The target is 4-carboxymuconolactone decarboxylase from Hyphomicrobiales.

Target sequence: MTRFETAESEWTAEQATFAQKLRGSARGKIGVPFLNLLPQPALAEKVADVGAWLRFEGTLPADIRELVTLATAAHWRSPYEWTGHARLGLAAGLEREALRTLAEGGTPDLPPDQALALAAARAILASGSLDDARFVALAGRFGREGAIELVTLCGYYSLLAMVIGTGYAEGEAPDWGDTVARSLAAEA

Starting minibinder: QSFFDEFKSKTVKLKLKNGKTKTVKVIVIPDEFGELTPMVPPEDDTKEIRQALGKLTDEEKREILR

Predicted structure:
Amino acid sequence: MTRFETAESEWTAEQATFAQKLRGSARGKIGVPFLNLLPQPALAEKVADVGAWLRFEGTLPADIRELVTLATAAHWRSPYEWTGHARLGLAAGLEREALRTLAEGGTPDLPPDQALALAAARAILASGSLDDARFVALAGRFGREGAIELVTLCGYYSLLAMVIGTGYAEGEAPDWGDTVARSLAAEA
Amino acid sequence: QSFFDEFKSKTVKLKLKNGKTKTVKVIVIPDEFGELTPMVPPEDDTKEIRQALGKLTDEEKREILR
């Protein structure tokens, strides 16, 4: 149990109501980031809604969306977000060796659209912005709609990484290297 | 050849926003905590298809996963 989680027997009526919404929805279970947000259930609900929009209402192709999400998880070394999104990224066509290089902080050899998106994501994560040339390239390829969506993915998964990361007591976070190795292991 | 092909897929008729249907292969990937994410091959990955995937029920997603 992390610093922000409480036993279900201790939940307030509002916390129980939010938990029931997620259990009765398409998901069936509450994800770890939302358990960490449960001290503020109205906030947790709004955060969940943004995530749903990014996954299902967004304009970015699935490989781009997952690459940016994984770049964000790697930036923060967030094991939970990496694990959930590594398989989604592979299913969307990201290469296994590219993801390994990404997780190690390197620059993988990527197709042009993926390379553009990763470079933009890393610049945003490092400085909070893009220079003019990089913005023009990004918006030229993905439109203003795709560009703001990419910015929002960086912010959203940074928010979740911070929520989850702050929830671990010292020494209790999963090991990053073990997480990456396990997530990319070949199916036997 | 792709990682997508390593999953069992089902051919699904998706009802699009314009009222027309589109038949696509769909896989479902559970994450570590059991959240089911439906996906299509990259060549079918359009905004209209993603929006239709977002409307799949848990029951429909579980049937694809079987």
């Amino acid at each position: 149990m992390t610093r922000f989680e409480t036993a279900e027997s201790e939940w307030t009526a509002e916390q129980a109501t939010f938990a029931q919404k997620l259990r009765g929805s398409a998901r069936g279970k509450i994800g770890v980031p939302f358990l960490n947000l449960l001290p503020q259930p109205a906030l947790a609900e709004k955060v969940a809604d943004v995530g749903a929009w990014l996954r299902f209402e967004g304009t970015l192709p699935a490989d781009i969306r997952e690459l940016v999400t994984l770049a964000t998880a790697a930036h923060w070394r967030s094991p939970y977000e990496w694990t959930g999104h590594a398989r989604l990224g592979l299913a969307a066509g990201l290469e296994r060796e590219a993801l390994r290089t990404l997780a190690e902080g390197g620059t993988p050899d990527l197709p042009p659209d993926q390379a553009l998106a990763l470079a933009a994501a890393r610049a945003i994560l490092a400085s909070g912005s893009l220079d003019d040339a990089r913005f023009v390239a990004l918006a030229g390829r993905f439109g203003r709609e795709g560009a703001i969506e990419l910015v929002t993915l960086c912010g959203y998964y940074s928010l979740l990484a911070m929520v989850i990361g702050t929830g671990y007591a010292e020494g209790e976070a999963p090991d990053w290297g073990d997480t990456v190795a396990r997530s990319l292991a070949a199916e036997a | 050849q792709s990682f997508f092909d390593e999953f069992k897929s089902k051919t699904v008729k998706l009802k699009l926003k314009n009222g027309k249907t589109k038949t696509v292969k769909v896989i479902v990937i559970p994450d570590e905590f059991g959240e089911l994410t439906p996906m299509v091959p990259p060549e079918d990955d359009t905004k209209e298809i993603r929006q239709a995937l977002g409307k799949l029920t848990d029951e429909e997603k579980r049937e694809i996963l079987r």

All structures and binding outcomes below are computed predictions, and none has been measured.

Problem: Does D45V push the binder's affinity up or down?

Solution: Down, and steeply, in the prediction. The binder's Asp45 sits in a loop, resting against target Pro61 and Ala62 and hydrogen-bonding to the Ala62 backbone. With valine there, the model finds no reliable binding arrangement. Valine's side chain cannot accept a hydrogen bond, so this polar anchor probably matters. The starting design remains the incumbent, the best so far.

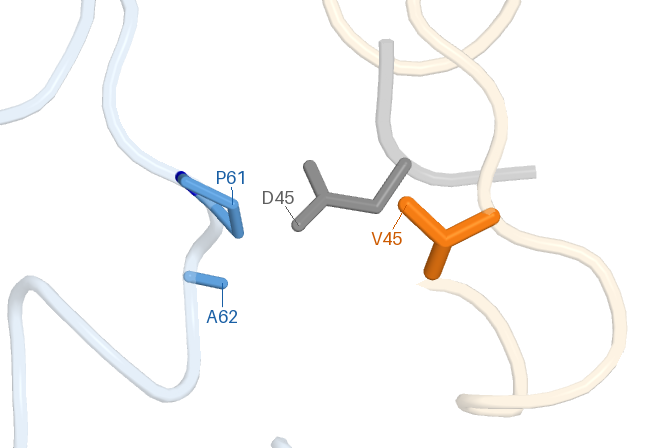
D45V beside target Pro61 and Ala62, with the old side chain gray, the new one orange and target residues blue. Each close-up shows one of several predicted models, with close polar atoms joined by dashes; the discussion ignores those that don't recur across predictions.

Problem: Does D31K leave the binder's affinity intact?

Solution: No, predicted affinity drops sharply. Asp31, on the binder's second strand, only grazes target Gly84, yet the lysine variant cannot be placed with confidence. So light a contact does not explain the loss, though the short acidic side chain may supply a charge or local shape that lysine cannot. Asp31 stays.

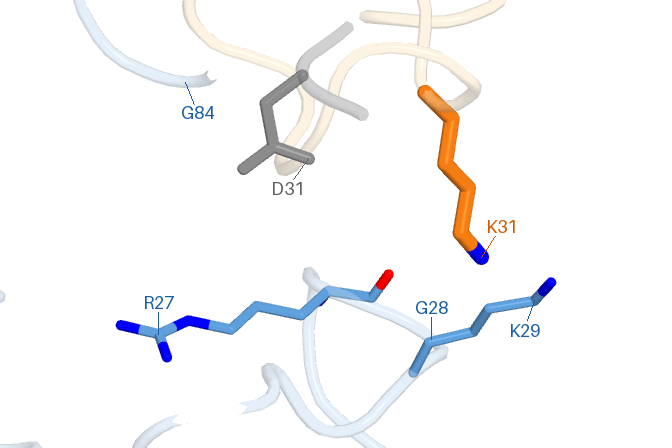
D31K overlaid on the earlier pose, near target Arg27, Gly28, Lys29 and Gly84.

Problem: Is binding lost with R50M?

Solution: Yes, predicted binding declines. From the binder's first helix, Arg50 hydrogen-bonds to the backbone of target Gly58, Thr59 and Leu60, despite the like charge of target Arg65 nearby. The methionine variant has no dependable pose. Methionine offers a long side chain without hydrogen-bond donors, which suggests that this target loop needs arginine's polar tip. The mutation is dropped.

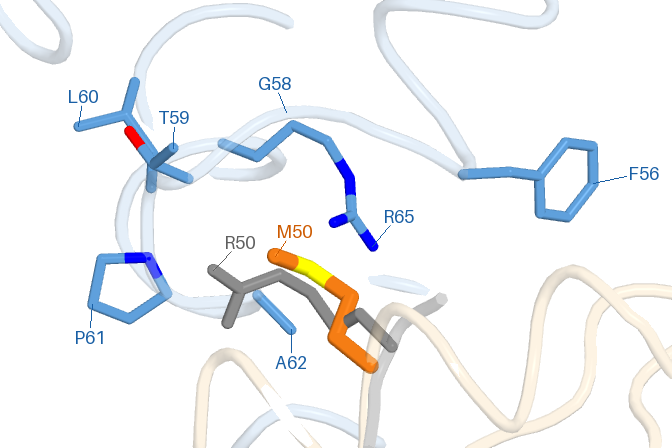
R50M with target Gly58, Thr59, Leu60 and Arg65.

Problem: Choose one label for D31P with K47I: beneficial, detrimental or neutral.

Solution: Detrimental, by a wide computed margin. In the incumbent, binder Asp31 brushes target Gly84, while Lys47 in the first helix leans on target Thr59. After both mutations, the binder's placement is uncertain. Proline removes a backbone hydrogen-bond donor and could disturb the strand, but its effect cannot be separated from that of isoleucine. Neither is kept.

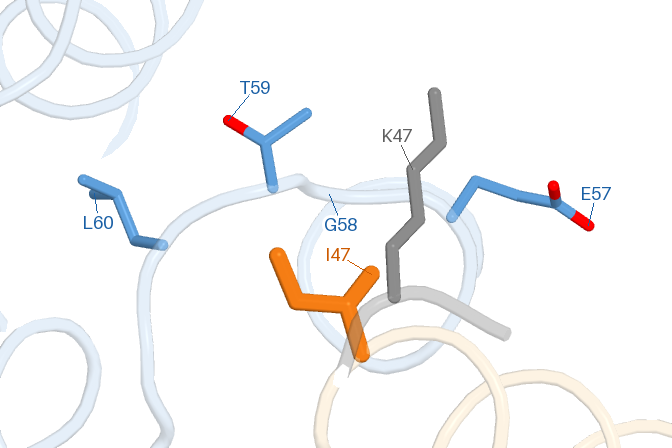
K47I overlaid on the earlier pose, near target Glu57, Gly58, Thr59 and Leu60.

Problem: Which way do N18S and F33Y together move affinity?

Solution: Up, according to the model. Binder position 18 lies in a loop and makes no lasting target contact as asparagine or serine. In another binder loop, Phe33 lies against target Val32 and Tyr80, and its tyrosine replacement keeps only the Tyr80 contact. Binder Glu35 also gains packing against target Arg55. Tyrosine preserves the ring and adds a hydroxyl, which may suit a partly polar site, but neither mutation is tested alone. Both enter the new incumbent.

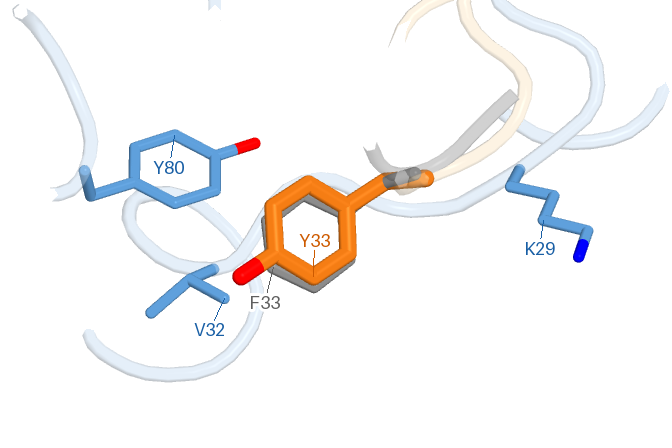
F33Y with target Lys29, Val32 and Tyr80.

Problem: Does affinity survive F7K intact?

Solution: No, computed affinity falls. The binder's Phe7, in a loop near its N-terminus, packs against target Arg87, whereas Lys7 finds no stable partner. The binder shifts, losing contacts from its Phe3, Glu35 and Lys47 while gaining others from Ile29 and Arg50. An aromatic ring can lie along an arginine side chain, and a second positive charge is probably a poor substitute. Phe7 is retained.

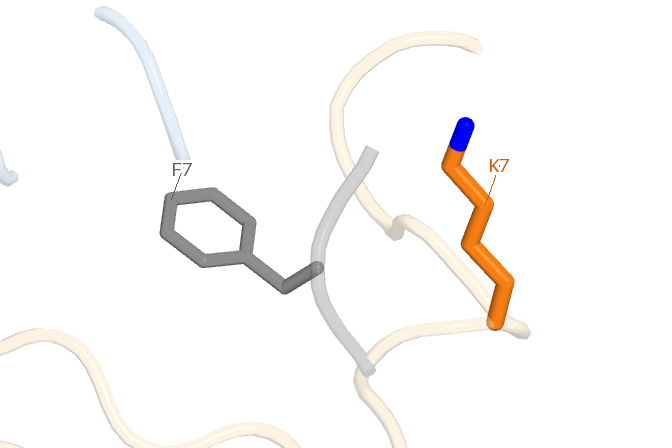
F7K with the old binder overlaid on the new pose and no target residue close enough to draw.

Problem: Does K61A cost the binder any binding?

Solution: No, predicted binding is about the same. Lys61, in the binder's second helix, just reaches target Phe56, and alanine settles against target Ala26 instead. Binder Tyr33, Glu35 and Leu36 gain contacts with target Arg27 or Lys29, while Glu35 loses its packing on target Arg55 and binder Arg50 loses its hydrogen bond to target Thr59. These exchanges may roughly cancel. The incumbent keeps Lys61.

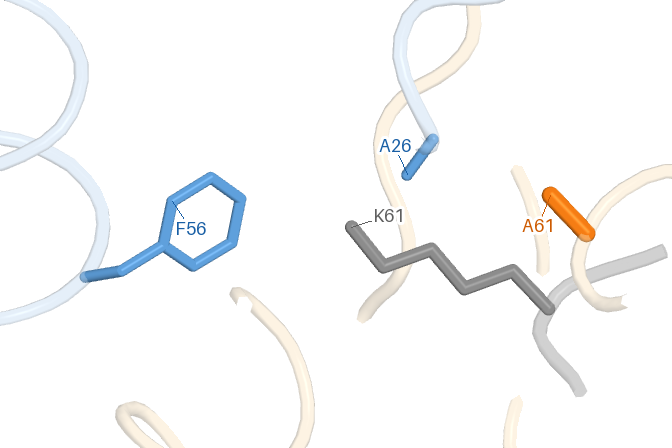
K61A with target Ala26 and Phe56.

Problem: Is D45Y beneficial, detrimental or neutral?

Solution: Strongly detrimental, in the prediction. The binder's Asp45 hydrogen-bonds to the backbone of target Ala62, and the tyrosine variant yields no trustworthy complex. Tyrosine can form hydrogen bonds, but its hydroxyl sits at the end of a bulky ring. Taken with the valine result, this points to a need for a compact acceptor at the start of the target helix. Asp45 stays.

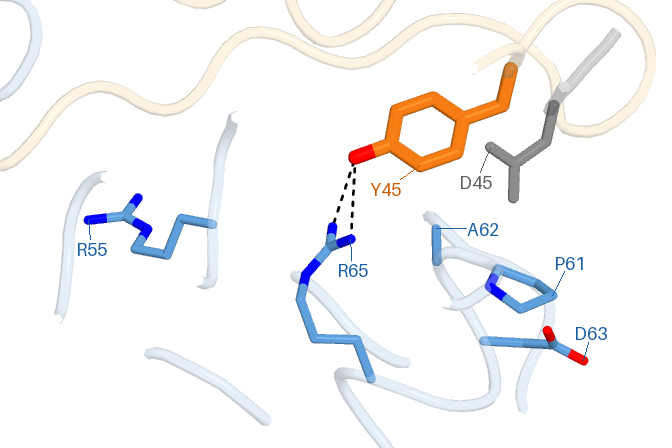
D45Y with target Pro61, Ala62, Asp63 and Arg65.

Problem: Do L36K and R50T together raise or lower affinity?

Solution: They lower predicted affinity greatly. Leu36, on the binder's third strand, lightly touches target Ala26 and Arg55, and binder Arg50 hydrogen-bonds to the backbone of target Thr59 and Leu60. The variant has no convincing pose. Threonine is probably too short to replace those bonds, and lysine could bring a positive charge near Arg55. Either or both may be responsible, and neither is carried forward.

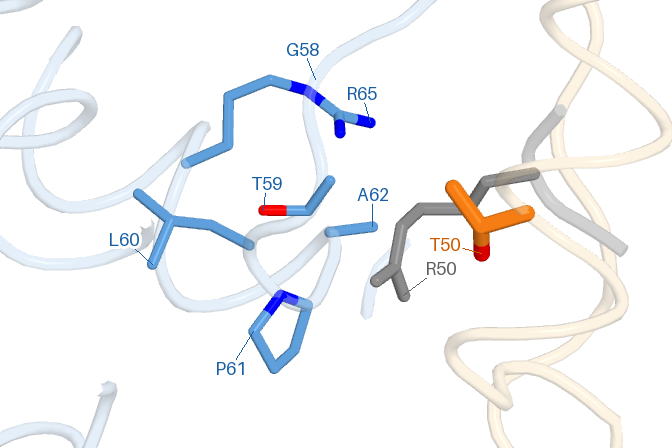
R50T with target Gly58, Thr59, Leu60 and Arg65.

Problem: Does M39W leave affinity intact?

Solution: No, modelled affinity plunges. Met39, on the binder's third strand, nestles against target Leu88, Ala91 and Ala92. With tryptophan, the model cannot settle on how the proteins meet. This hydrophobic patch seems to suit a slender, flexible side chain, and a rigid double ring may not fit. Met39 remains.

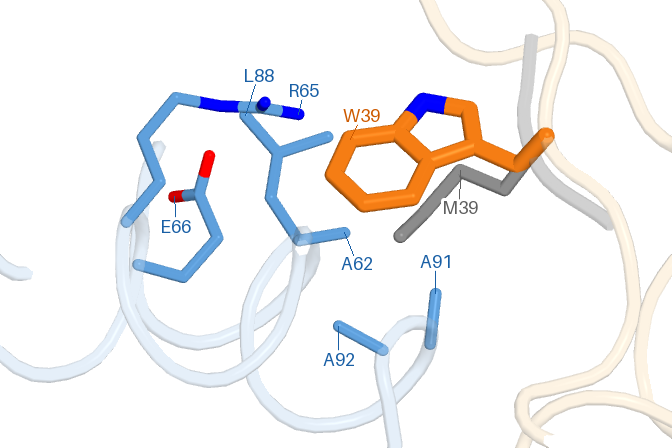
M39W with target Leu88, Ala91 and Ala92.

Problem: Is binding lost with E6L?

Solution: No, the model predicts a gain. Glu6, in the binder's N-terminal loop, skims target Ala188, and leucine skims both Glu187 and Ala188. Elsewhere, binder Glu35 stops packing on target Arg55. Removing a negative charge near the target's acidic C-terminus might help, but these faint contacts do not establish a cause. Leu6 joins the incumbent.

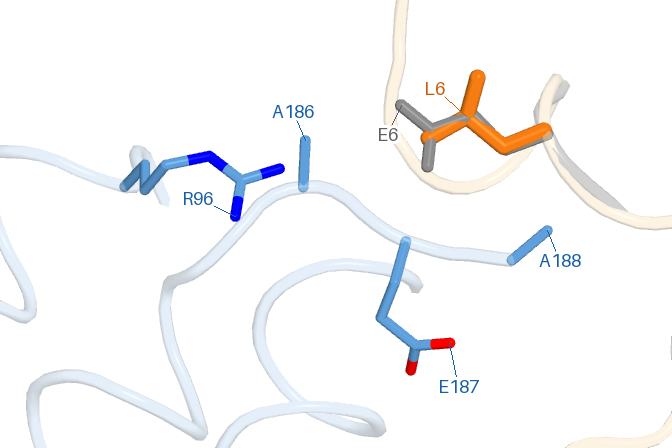
E6L with target Arg96, Ala186, Glu187 and Ala188.

Problem: Which label fits K61L: beneficial, detrimental or neutral?

Solution: Detrimental, as computed. The binder's Lys61 has no persistent target contact in this incumbent. Leucine packs against target Ala26, and binder Pro38 gains contact with target Phe56. These additions do not account for the decline, especially as alanine also reaches Ala26 and is neutral. More packing does not necessarily mean better predicted binding. Lys61 stays.

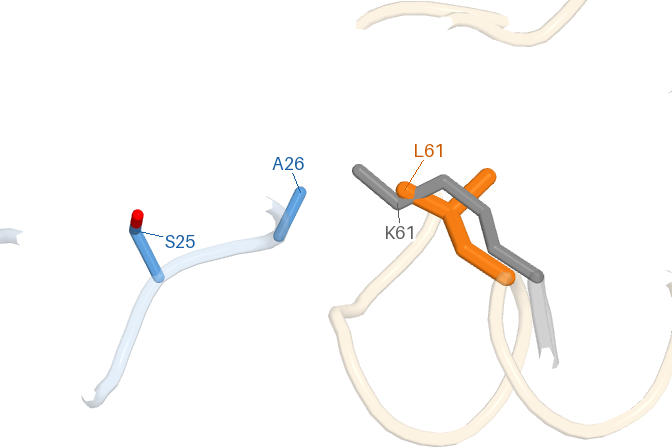
K61L with target Ser25 and Ala26.

Problem: Does D31Q send affinity up or down?

Solution: Far down, in the model. The binder's Asp31 makes no regular contact with the target here, yet glutamine leaves the pose unresolved. The contacts again offer no explanation. Since both lysine and neutral glutamine fare badly, aspartate's negative charge or its influence on the binder's own shape may be what counts. The incumbent is unchanged.

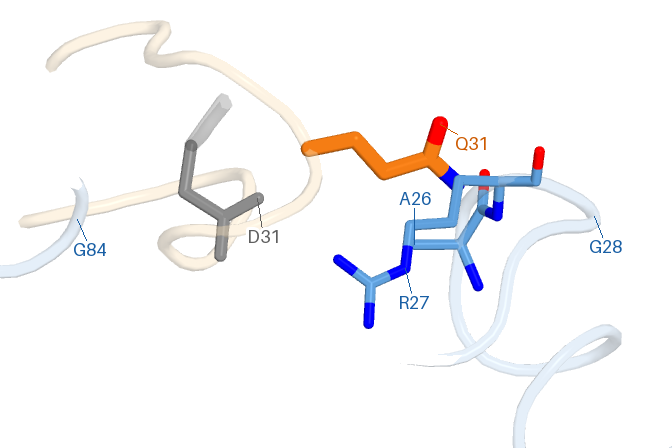
D31Q overlaid on the earlier pose, near target Ala26, Arg27, Gly28 and Gly84.

Problem: Is affinity intact after Y33F and M39I together?

Solution: No, predicted affinity is much lower. The binder's Tyr33 lies against target Val32 and Tyr80, while phenylalanine moves to target Pro33, Phe34, Arg55, Tyr157 and Leu160. Binder Ile39 keeps methionine's contacts with target Leu88 and Ala91 but misses Ala92. Binder Arg50 gains packing on target Leu60, and binder Glu32 comes close to the like-charged target Glu81. The relocated ring, the shorter reach of isoleucine and that repulsion could each contribute. Both mutations are discarded.

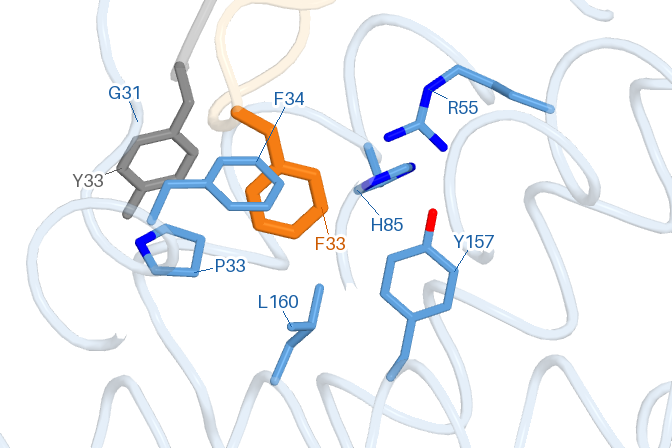
Y33F with target Pro33, Phe34, Arg55, Tyr157 and Leu160, the old binder overlaid on the new pose.

Problem: Does binding suffer with E35Y?

Solution: No, predicted binding improves. Glu35, on the binder's third strand, packs on target Arg27 and forms salt bridges with Arg27 and Arg55. Tyrosine gives these up to lie against Arg55 and Phe56. Binder Phe3, Tyr33 and Pro38 gain contacts with target Arg96, His85 and Phe56, respectively, while binder Ile29 leaves target Arg87 and binder Lys47 leaves target Thr59. Packing across Arg55 and Phe56, with these adjustments, apparently outweighs the lost charge pairs. This variant becomes the incumbent.

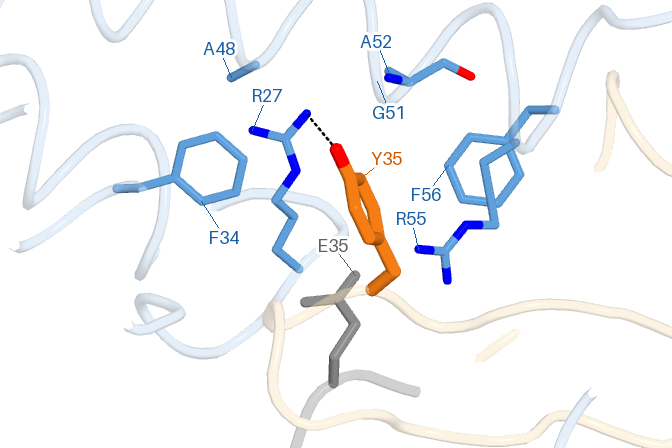
E35Y with target Arg27, Arg55 and Phe56.

Problem: Would you call F4G with R50Y beneficial, detrimental or neutral?

Solution: Severely detrimental, by prediction. The binder's loop residue Phe4 only brushes target Ala91. Its Arg50 hydrogen-bonds to the backbone of target Thr59 and Leu60 and packs against Leu60 and Pro61. No credible pose emerges for the variant. Tyrosine probably cannot reproduce arginine's bonds, in line with the earlier replacements, though glycine could also loosen the binder's N-terminal loop. Neither mutation is kept.

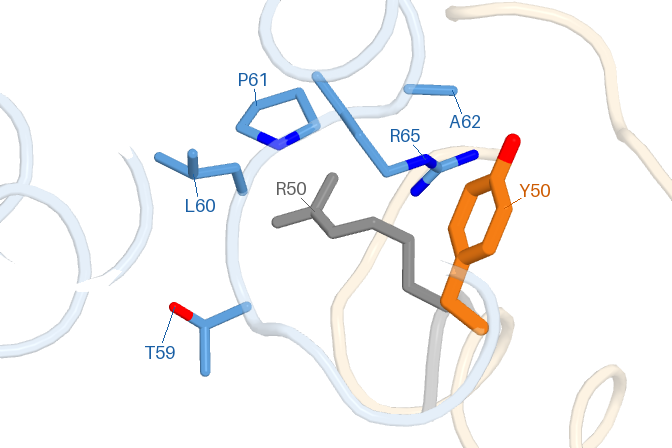
R50Y with target Thr59, Leu60, Pro61 and Arg65.

Problem: Do Y35D and D58N together push affinity up or down?

Solution: Neither direction, the model suggests. Binder Tyr35 packs on target Arg55 and Phe56, and aspartate keeps the Phe56 contact while forming a salt bridge with Arg55. In the binder's second helix, Asp58 grazes target Ser25, whereas asparagine rests on target Ala26. Binder Asp31 and Leu36 gain contacts with target Arg27, and binder Tyr33 trades packing on target Tyr80 for a hydrogen bond to target Glu81. Position 35 may have more than one way to engage this surface, although Asn58 could be compensating. The incumbent stands.

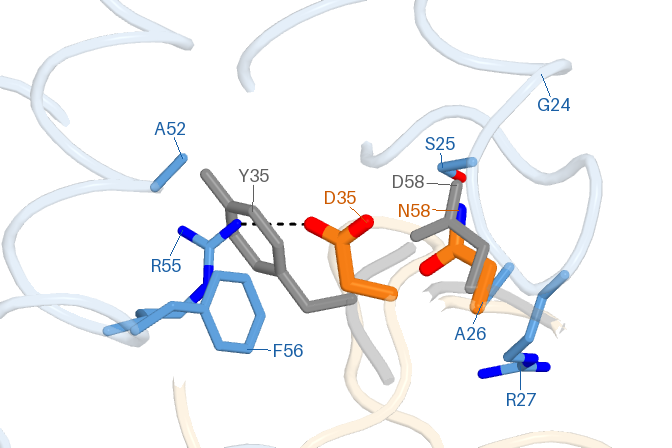
Y35D and D58N with target Ser25, Ala26, Arg27, Arg55 and Phe56.

The best design overall carries E6L, N18S, F33Y and E35Y. It has a confidently modelled interface and is predicted to bind far better than the starting design.

Final sequence: QSFFDLFKSKTVKLKLKSGKTKTVKVIVIPDEYGYLTPMVPPEDDTKEIRQALGKLTDEEKREILR

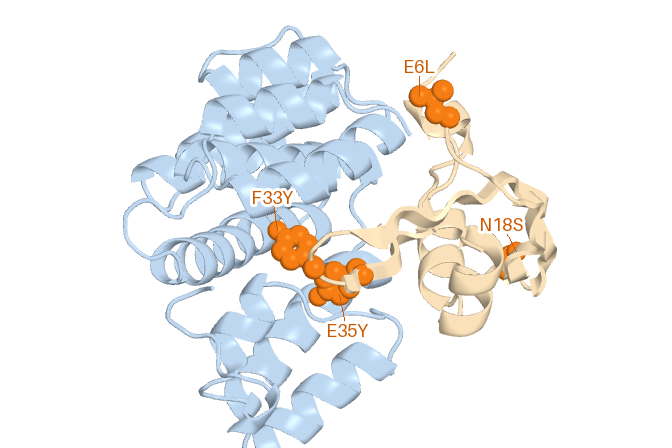
The final complex, with the target pale blue, the binder pale orange and side chains that differ from the start as orange spheres.

Against this target, the predictions favor two polar anchors on the stretch from Thr59 to Ala62: a compact acceptor, binder Asp45, and a long donor, binder Arg50, both bonding to the target backbone. They also favor binder Asp31, which forms a salt bridge with target Arg55 in the final model.

The helical patch from target Arg87 to Ala92 is covered by hydrophobic side chains: the rings of binder Phe3 and Phe7, along with Ile29 and flexible Met39. Leucine is preferred to glutamate at binder position 6, beside target Ala188. Binder Tyr33 sits among target Pro33, Tyr80, His85 and Leu160, although its benefit is never isolated. Binder Tyr35, Thr37 and Pro38 cover target Arg55 and Phe56, and aspartate at 35 does about as well when paired with Asn58.

The predictions argue against replacing binder Asp31, Asp45 or Arg50, and against lysine at position 7, tryptophan at 39 or leucine at 61.